# Substitutions in a nanobody against glycine cleavage system H protein

Target, glycine cleavage system H protein from the Terrabacteria group (possibly one domain of it): MTFEFEYPDNLRYTESHEYVRLEGEIATIGISSFAIRELGDIVFFELPKVGDTIVAGEPIGTVESVKAVAELYAPVSGTVTAQHGDVVDDPALVMDDPYDDGWLFQVRVDNPDTALAGTLGAGEYRARVEGEG

Starting binder, a nanobody: QVQLQESGGGLVQAGGSLRLSCAVSGSISSIYATGWYRQAPGKQREFVASINHKGRTAYRDSVKGRFTISRDNAKNTVYLQMNSLKPEDTAVYYCNAMTIVRRSPFDTDQYWGQGTQVTVSS

Nothing here has been measured at the bench: structures and effects on binding alike are computed predictions. Residues are numbered sequentially along each chain as shown, not by an antibody scheme.

The target's site joins three kinds of surface. A helical patch offers Phe34, Ala35, Glu38 and Leu39. Neighbouring strands supply Val43, Phe44, Glu46, Thr62, Glu64, Ala68, Val69, Glu71 and Tyr73, and loops add Ser16, Val66 and Lys67. The site is therefore greasy in places, with several negative charges between.

In the starting model, the binder's CDR3 covers much of this ground. Phe106 lies against the helical patch and His17, Ile100 and Thr108 meet the strand around Val69, and Arg102 pairs with Glu71. CDR2 faces Phe44, Glu46 and Glu64, while Tyr32 in CDR1 reaches Thr62, Glu64 and Val69.

Each variant below is compared with the template, the best design so far. A variant predicted to be better becomes the new template; otherwise the template stays.

1. The first variant combines Ile100Tyr + Thr108Tyr, both in CDR3. Ile100 sits against the target's Val69 and Glu71; Thr108 touches Ala68 and hydrogen-bonds to the backbone of Val69. In this binder, the pair is predicted to reduce binding by a large margin, so the template stays. The model does not place either tyrosine reliably. A likely reason is bulk, since two large aromatic rings replace smaller side chains, but the two effects cannot be separated.

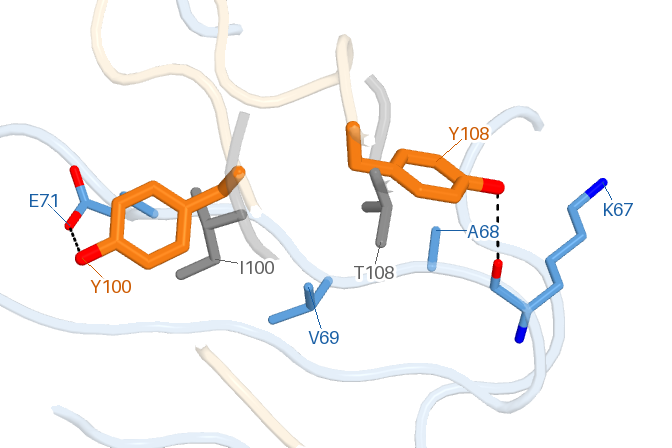
Close-up of Thr108Tyr and Ile100Tyr, with the old side chains in gray, the new ones in orange and the target's Lys67, Ala68, Val69 and Glu71 in blue. Only one of the repeated predictions is pictured each time, with dashes for its possible hydrogen bonds; the text counts only contacts that most of the models share.

2. Next come Arg56Ala + Thr108Ile. Arg56, in CDR2, lies against the target's Phe44, and Thr108 has the contacts just described. Introduced into this binder, the pair is a predicted setback for binding, and the template is kept. The new side chains have no dependable placement. Isoleucine has no hydroxyl with which to hydrogen-bond to Val69, and alanine offers less surface to Phe44; either loss may contribute.

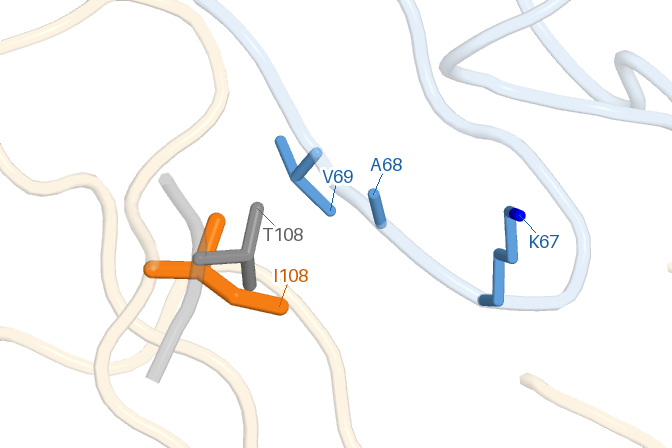
Close-up of Thr108Ile beside the target's Lys67, Ala68 and Val69.

3. Gln110Glu changes a CDR3 residue whose side chain hydrogen-bonds to the backbone of the target's Lys67. In terms of binding the target, this substitution presumably makes the binder inferior to the template, which remains in place. The position of Glu110 is uncertain, so its contacts cannot explain the result. The change adds a negative charge, which may be unwelcome near a site already rich in glutamates.

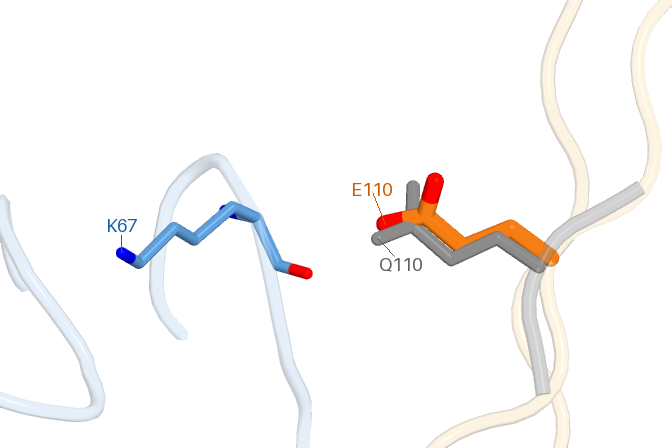
Close-up of Gln110Glu and the target's Lys67.

4. Asn52Gln + Thr108Val pairs a CDR2 change with a CDR3 change. Asn52 hydrogen-bonds to the target's Glu46, and Thr108 to the backbone of Val69. In this binder, the combination is predicted to reduce binding greatly, and the template is unchanged. Neither new residue is placed with confidence. Valine is close to threonine in size but lacks its hydroxyl, so a lost hydrogen bond is one plausible cause; the part played by the longer glutamine is unknown.

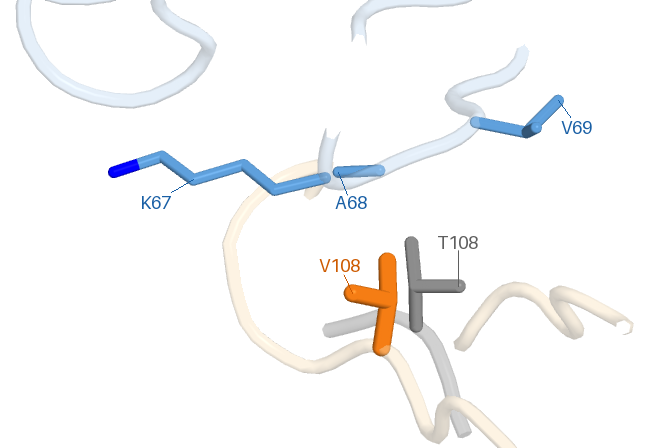
Close-up of Thr108Val with the target's Lys67, Ala68 and Val69.

5. Asn52Lys tests the same CDR2 position alone, again replacing the asparagine that bonds to Glu46. Introduced into this binder, it is a large predicted setback for binding, and the template stands. On charge alone, lysine might look attractive beside Glu46 and Glu64. The model gives it no reliable position, however, and its greater length may simply fit poorly here.

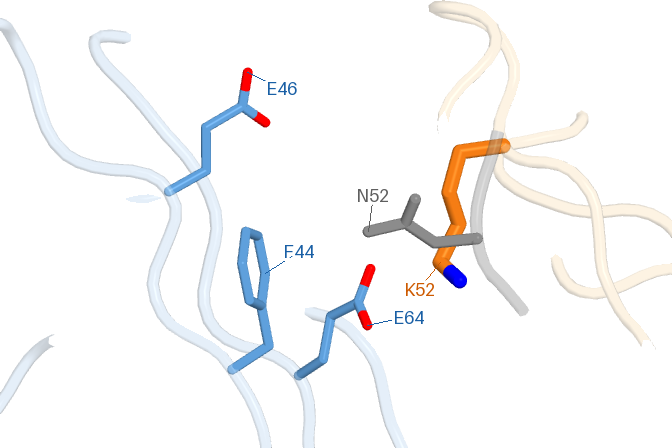
Close-up of Asn52Lys near the target's Phe44, Glu46 and Glu64.

6. Ala58Ser + Met98Val alters CDR2 and CDR3 together. Ala58 rests on the target's Val43 and Phe44, and Met98 on Lys67 and Ala68. In terms of binding the target, the pair presumably makes the binder far inferior to the template, which is retained. The new contacts are unresolved. Serine is more polar than alanine, and valine is shorter than methionine, so both changes could weaken nonpolar contact; the pair does not show which matters.

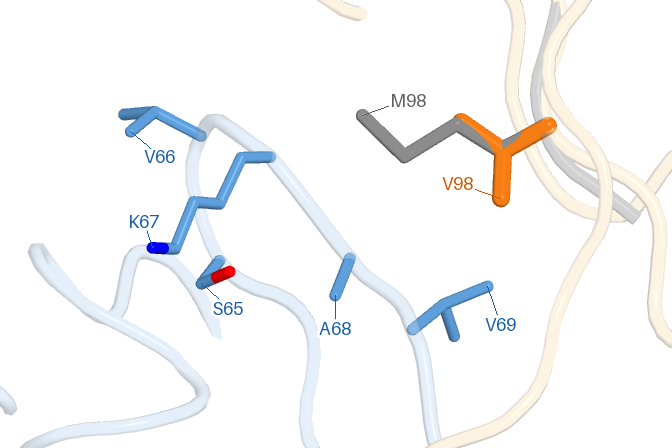
Close-up of Met98Val, laid onto the earlier design's pose, with the target's Ser65, Val66, Lys67, Ala68 and Val69.

7. Gln110Thr returns to the residue that bonds to the backbone of Lys67. In this binder, it is not predicted to alter binding appreciably, and the template is not replaced. Threonine only grazes Lys67, and two hydrogen bonds elsewhere disappear: Ser50 to Glu64 and Arg102 to Tyr73. The level result suggests that the glutamine's hydrogen bond is not essential to the prediction.

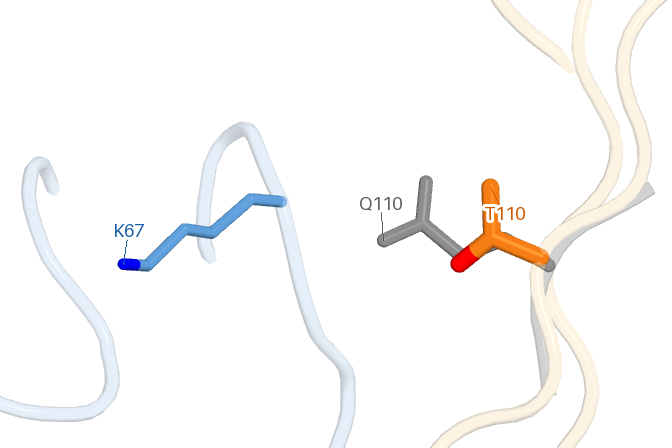
Close-up of Gln110Thr and the target's Lys67.

8. Phe106Leu changes the CDR3 residue that lies against the target's His17, Phe34, Ala35, Glu38 and Leu39. Introduced into this binder, it is a large predicted improvement for binding and becomes the new template. Leucine touches the same five residues. Asn52 now bonds to Glu64 instead of Glu46, while the Ser50–Glu64 and Arg102–Tyr73 hydrogen bonds are absent. Leucine keeps the nonpolar character in a smaller side chain, but the contacts do not explain so large a gain.

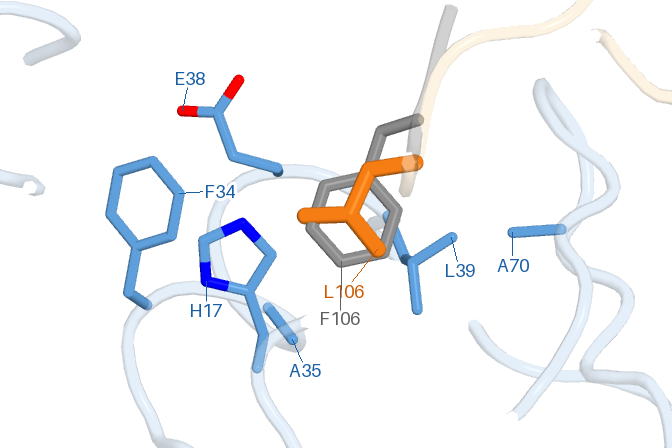
Close-up of Phe106Leu with the target's His17, Phe34, Ala35, Glu38, Leu39 and Ala70.

9. Thr108Val is now tried alone on the Leu106 template, where Thr108 still touches Ala68 and bonds to the backbone of Val69. In terms of binding the target, it presumably makes the binder far inferior to the template, which is kept. Valine's placement is not reliable. Because the sizes are similar, the missing hydroxyl is the likeliest reason.

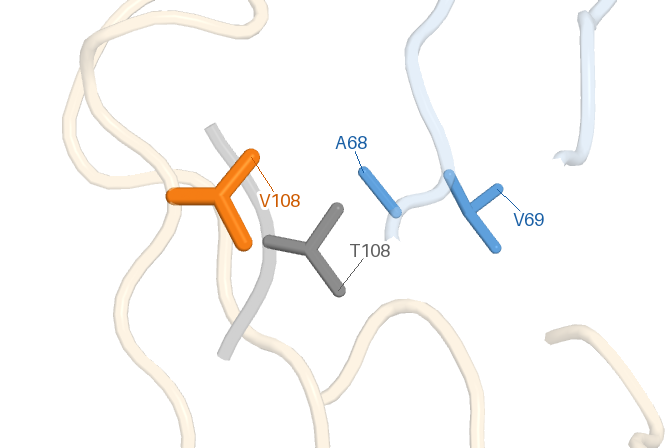
Close-up of Thr108Val with the target's Ala68 and Val69.

10. Lys54Leu + Thr108Ser joins a CDR2 change to a CDR3 change. Lys54 lies against the target's Glu46, and Thr108 has its usual contacts with Ala68 and Val69. In this binder, the pair is predicted to boost binding greatly, and it is carried forward. Leu54 touches Phe44 as well as Glu46, while Ser108 keeps the hydrogen bond to Val69's backbone. Added nonpolar contact with Phe44 may help, though the two contributions are not yet separated.

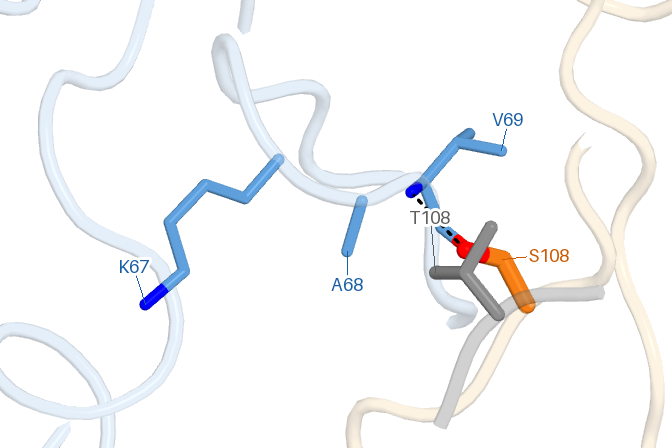
Close-up of Thr108Ser with the target's Lys67, Ala68 and Val69.

11. Tyr32Phe + Leu106Gly follows. In the template, Tyr32 hydrogen-bonds to the target's Glu46 and rests on Thr62, Glu64 and Val69, while Leu106 covers the helical patch. Introduced into this binder, the pair is a large predicted setback for binding, and the template stays. Phe32 keeps Thr62 and Val69 but has no hydroxyl for Glu46, and Gly106 only skims the target. Hydrogen bonds from Asn52 and His53 are also lost. Glycine's missing side chain probably costs contact, but the phenylalanine may contribute too.

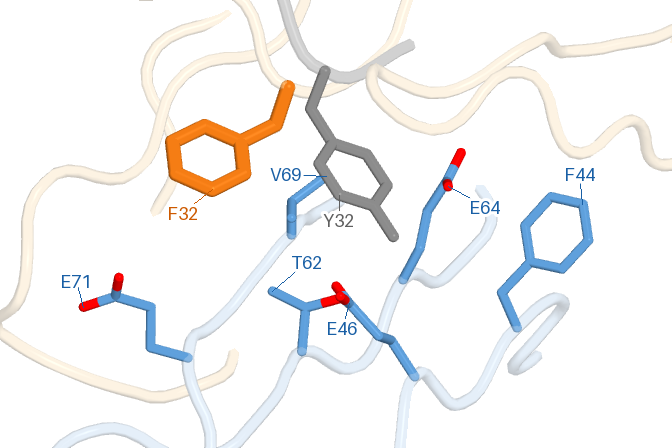
Close-up of Tyr32Phe with the target's Phe44, Glu46, Thr62, Glu64, Val69 and Glu71.

12. Ala33Ser changes a CDR1 residue that makes only slight contact with the target's Glu64. In terms of binding the target, it presumably leaves the binder on par with the template, which is retained. Ser33 does gain a hydrogen bond to Glu64. Its benefit may be offset by the cost of taking polar groups out of water.

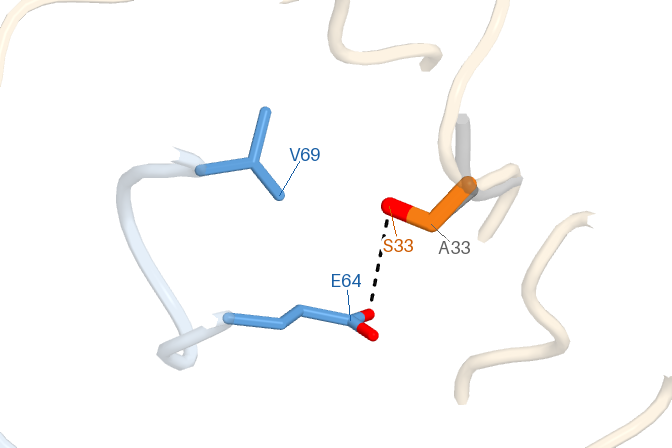
Close-up of Ala33Ser with the target's Glu64 and Val69.

13. Leu106Asn replaces the leucine that lies on His17, Ala35, Glu38 and Leu39. In this binder, it is predicted to reduce binding by a large margin, and the template is unchanged. Asn106 holds no lasting contact with the target, although Tyr32 gains a hydrogen bond to Thr62. A polar amide is probably a poor match for the nonpolar part of this patch.

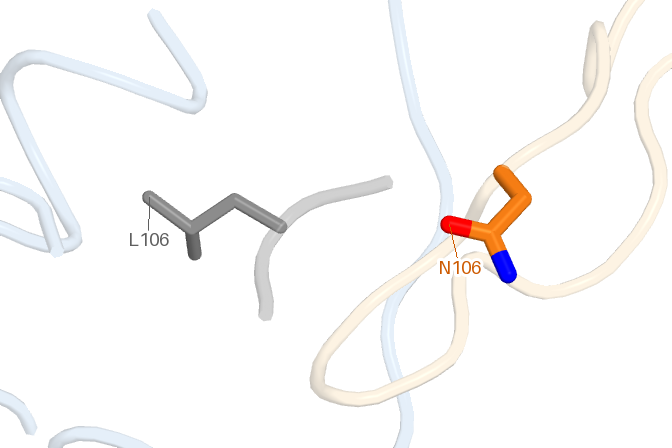
Close-up of Leu106Asn, with the old binder laid onto the new pose and no target residue close enough to be drawn.

14. Arg102Ala removes the CDR3 side chain that forms a salt bridge with the target's Glu71. Introduced into this binder, it is a neutral change for predicted binding, and the template stays. Ala102 makes only faint contact with Glu71 and Tyr73. The binder's neighbouring Arg103, however, now rests on Tyr73 and hydrogen-bonds to the backbone of Gly57, while its own backbone bonds to Tyr73. These new contacts may compensate for the lost salt bridge.

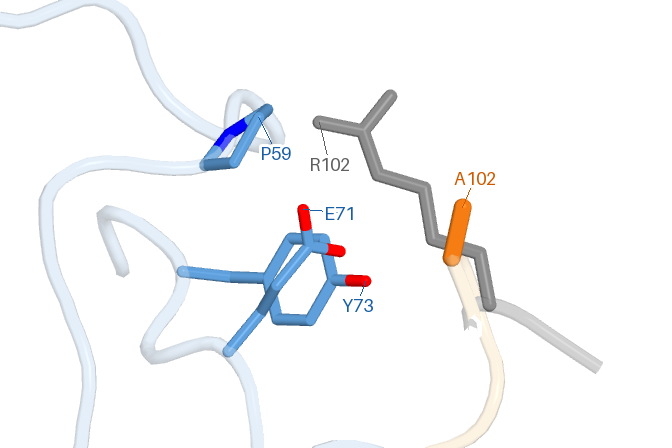
Close-up of Arg102Ala with the target's Pro59, Glu71 and Tyr73.

15. Arg56His changes the CDR2 residue that lies against the target's Phe44. In terms of binding the target, it presumably makes the binder superior to the template, and it is carried forward. His56 still rests on Phe44, so the listed contact does not explain the gain. A shorter, less strongly charged side chain may suit this aromatic neighbour better.

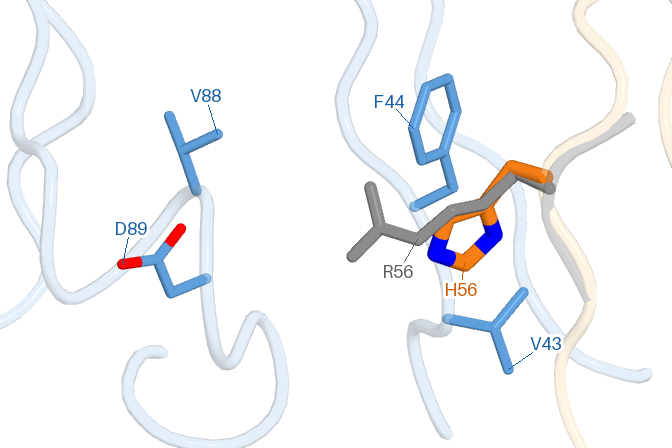
Close-up of Arg56His with the target's Val43, Phe44, Val88 and Asp89.

16. Ser108Thr restores the original CDR3 residue in the current template, where Ser108 touches Val69 and bonds to its backbone. In this binder, it is not predicted to alter binding noticeably, and the template keeps serine. Thr108 retains the hydrogen bond and touches Ala68. Both residues carry a hydroxyl, which fits the level result. It also suggests that the gain from Lys54Leu + Thr108Ser came mostly from Leu54.

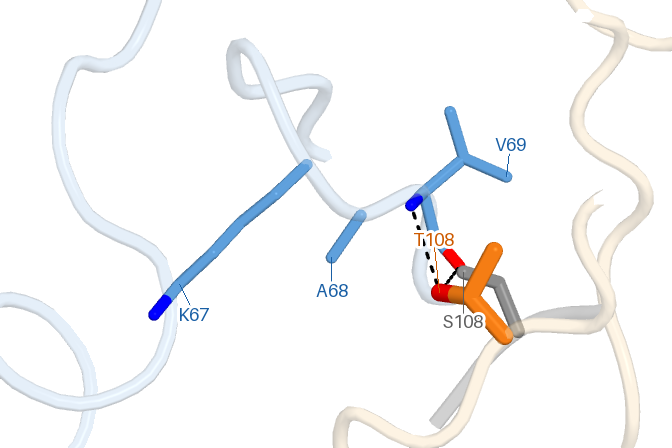
Close-up of Ser108Thr with the target's Lys67, Ala68 and Val69.

17. Leu106Arg puts a long, charged side chain where leucine covers His17, Phe34, Ala35, Glu38 and Leu39. Introduced into this binder, it is a predicted setback for binding, and the template stands. Arg106 finds no stable partner on the target, even with Glu38 nearby. Ile100 loses Val69, and Ser108 loses its hydrogen bond, while Val101 gains a backbone-to-backbone bond with Val69 and Pro105 moves from Ser16 to Leu39. A charged group probably cannot replace leucine's nonpolar contact.

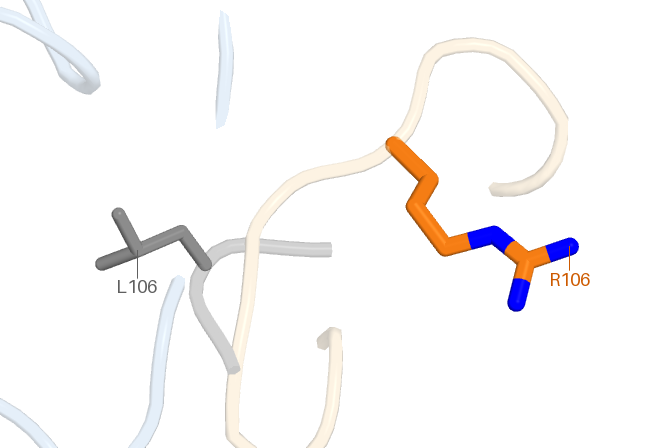
Close-up of Leu106Arg, with the old binder laid onto the new pose and no target residue close enough to be drawn.

18. His56Asn changes the CDR2 histidine that rests on the target's Phe44. In terms of binding the target, it presumably leaves the binder on par with the template, so histidine is kept. Asn56 also touches Phe44, and Asn52 now joins it there. The level result suggests that an aromatic ring is not required at position 56.

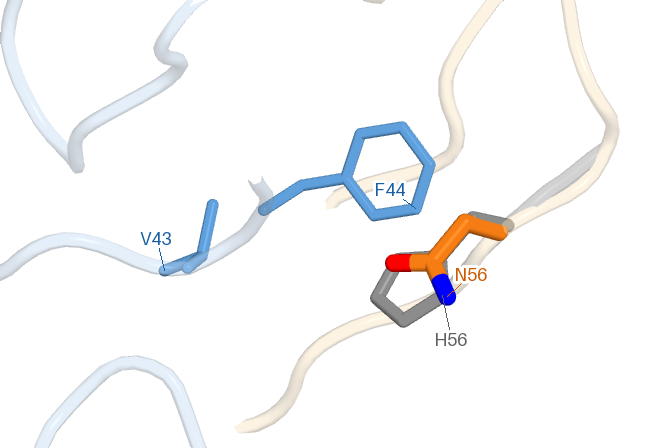
Close-up of His56Asn with the target's Val43 and Phe44.

The best design overall carries Lys54Leu, Arg56His, Phe106Leu and Thr108Ser, and is predicted to bind far better than the starting nanobody: QVQLQESGGGLVQAGGSLRLSCAVSGSISSIYATGWYRQAPGKQREFVASINHLGHTAYRDSVKGRFTISRDNAKNTVYLQMNSLKPEDTAVYYCNAMTIVRRSPLDSDQYWGQGTQVTVSS

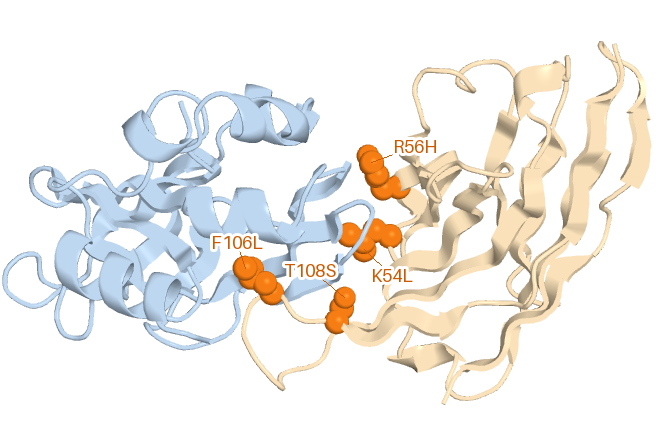
The whole final complex, with the target in pale blue, the binder in pale orange and the side chains that differ from the start shown as orange spheres.

What does this target want from a binder? The predictions favor a nonpolar side chain at position 106, set against His17, Phe34, Ala35, Glu38 and Leu39. Leucine does better than phenylalanine, while asparagine and arginine do worse; glycine also fails, though only alongside Tyr32Phe.

At position 108, they favor a small side chain with a hydroxyl that can reach the backbone of Val69. Serine and threonine are about equal, and valine is costly even alone. Isoleucine and tyrosine also fare badly, but only in pairs.

In CDR2, leucine at 54 probably helps by meeting Phe44. Position 56 accepts histidine or asparagine, with histidine favored over arginine. Asparagine at 52 is best left alone: lysine is harmful there, and glutamine is doubtful because it was tried only with Thr108Val.

Some positions are more forgiving. Gln110 tolerates threonine but not glutamate, Arg102 can become alanine, and Ala33 can become serine without predicted benefit. Ala58, Met98, Ile100 and Tyr32 were changed only in losing pairs, so keeping them is the cautious choice rather than a proven need.

Above all, the predictions advise against polar or charged groups facing the helical patch, and against giving up the hydroxyl beside Val69. They also warn that an added hydrogen bond or an opposite charge nearby does not guarantee a gain.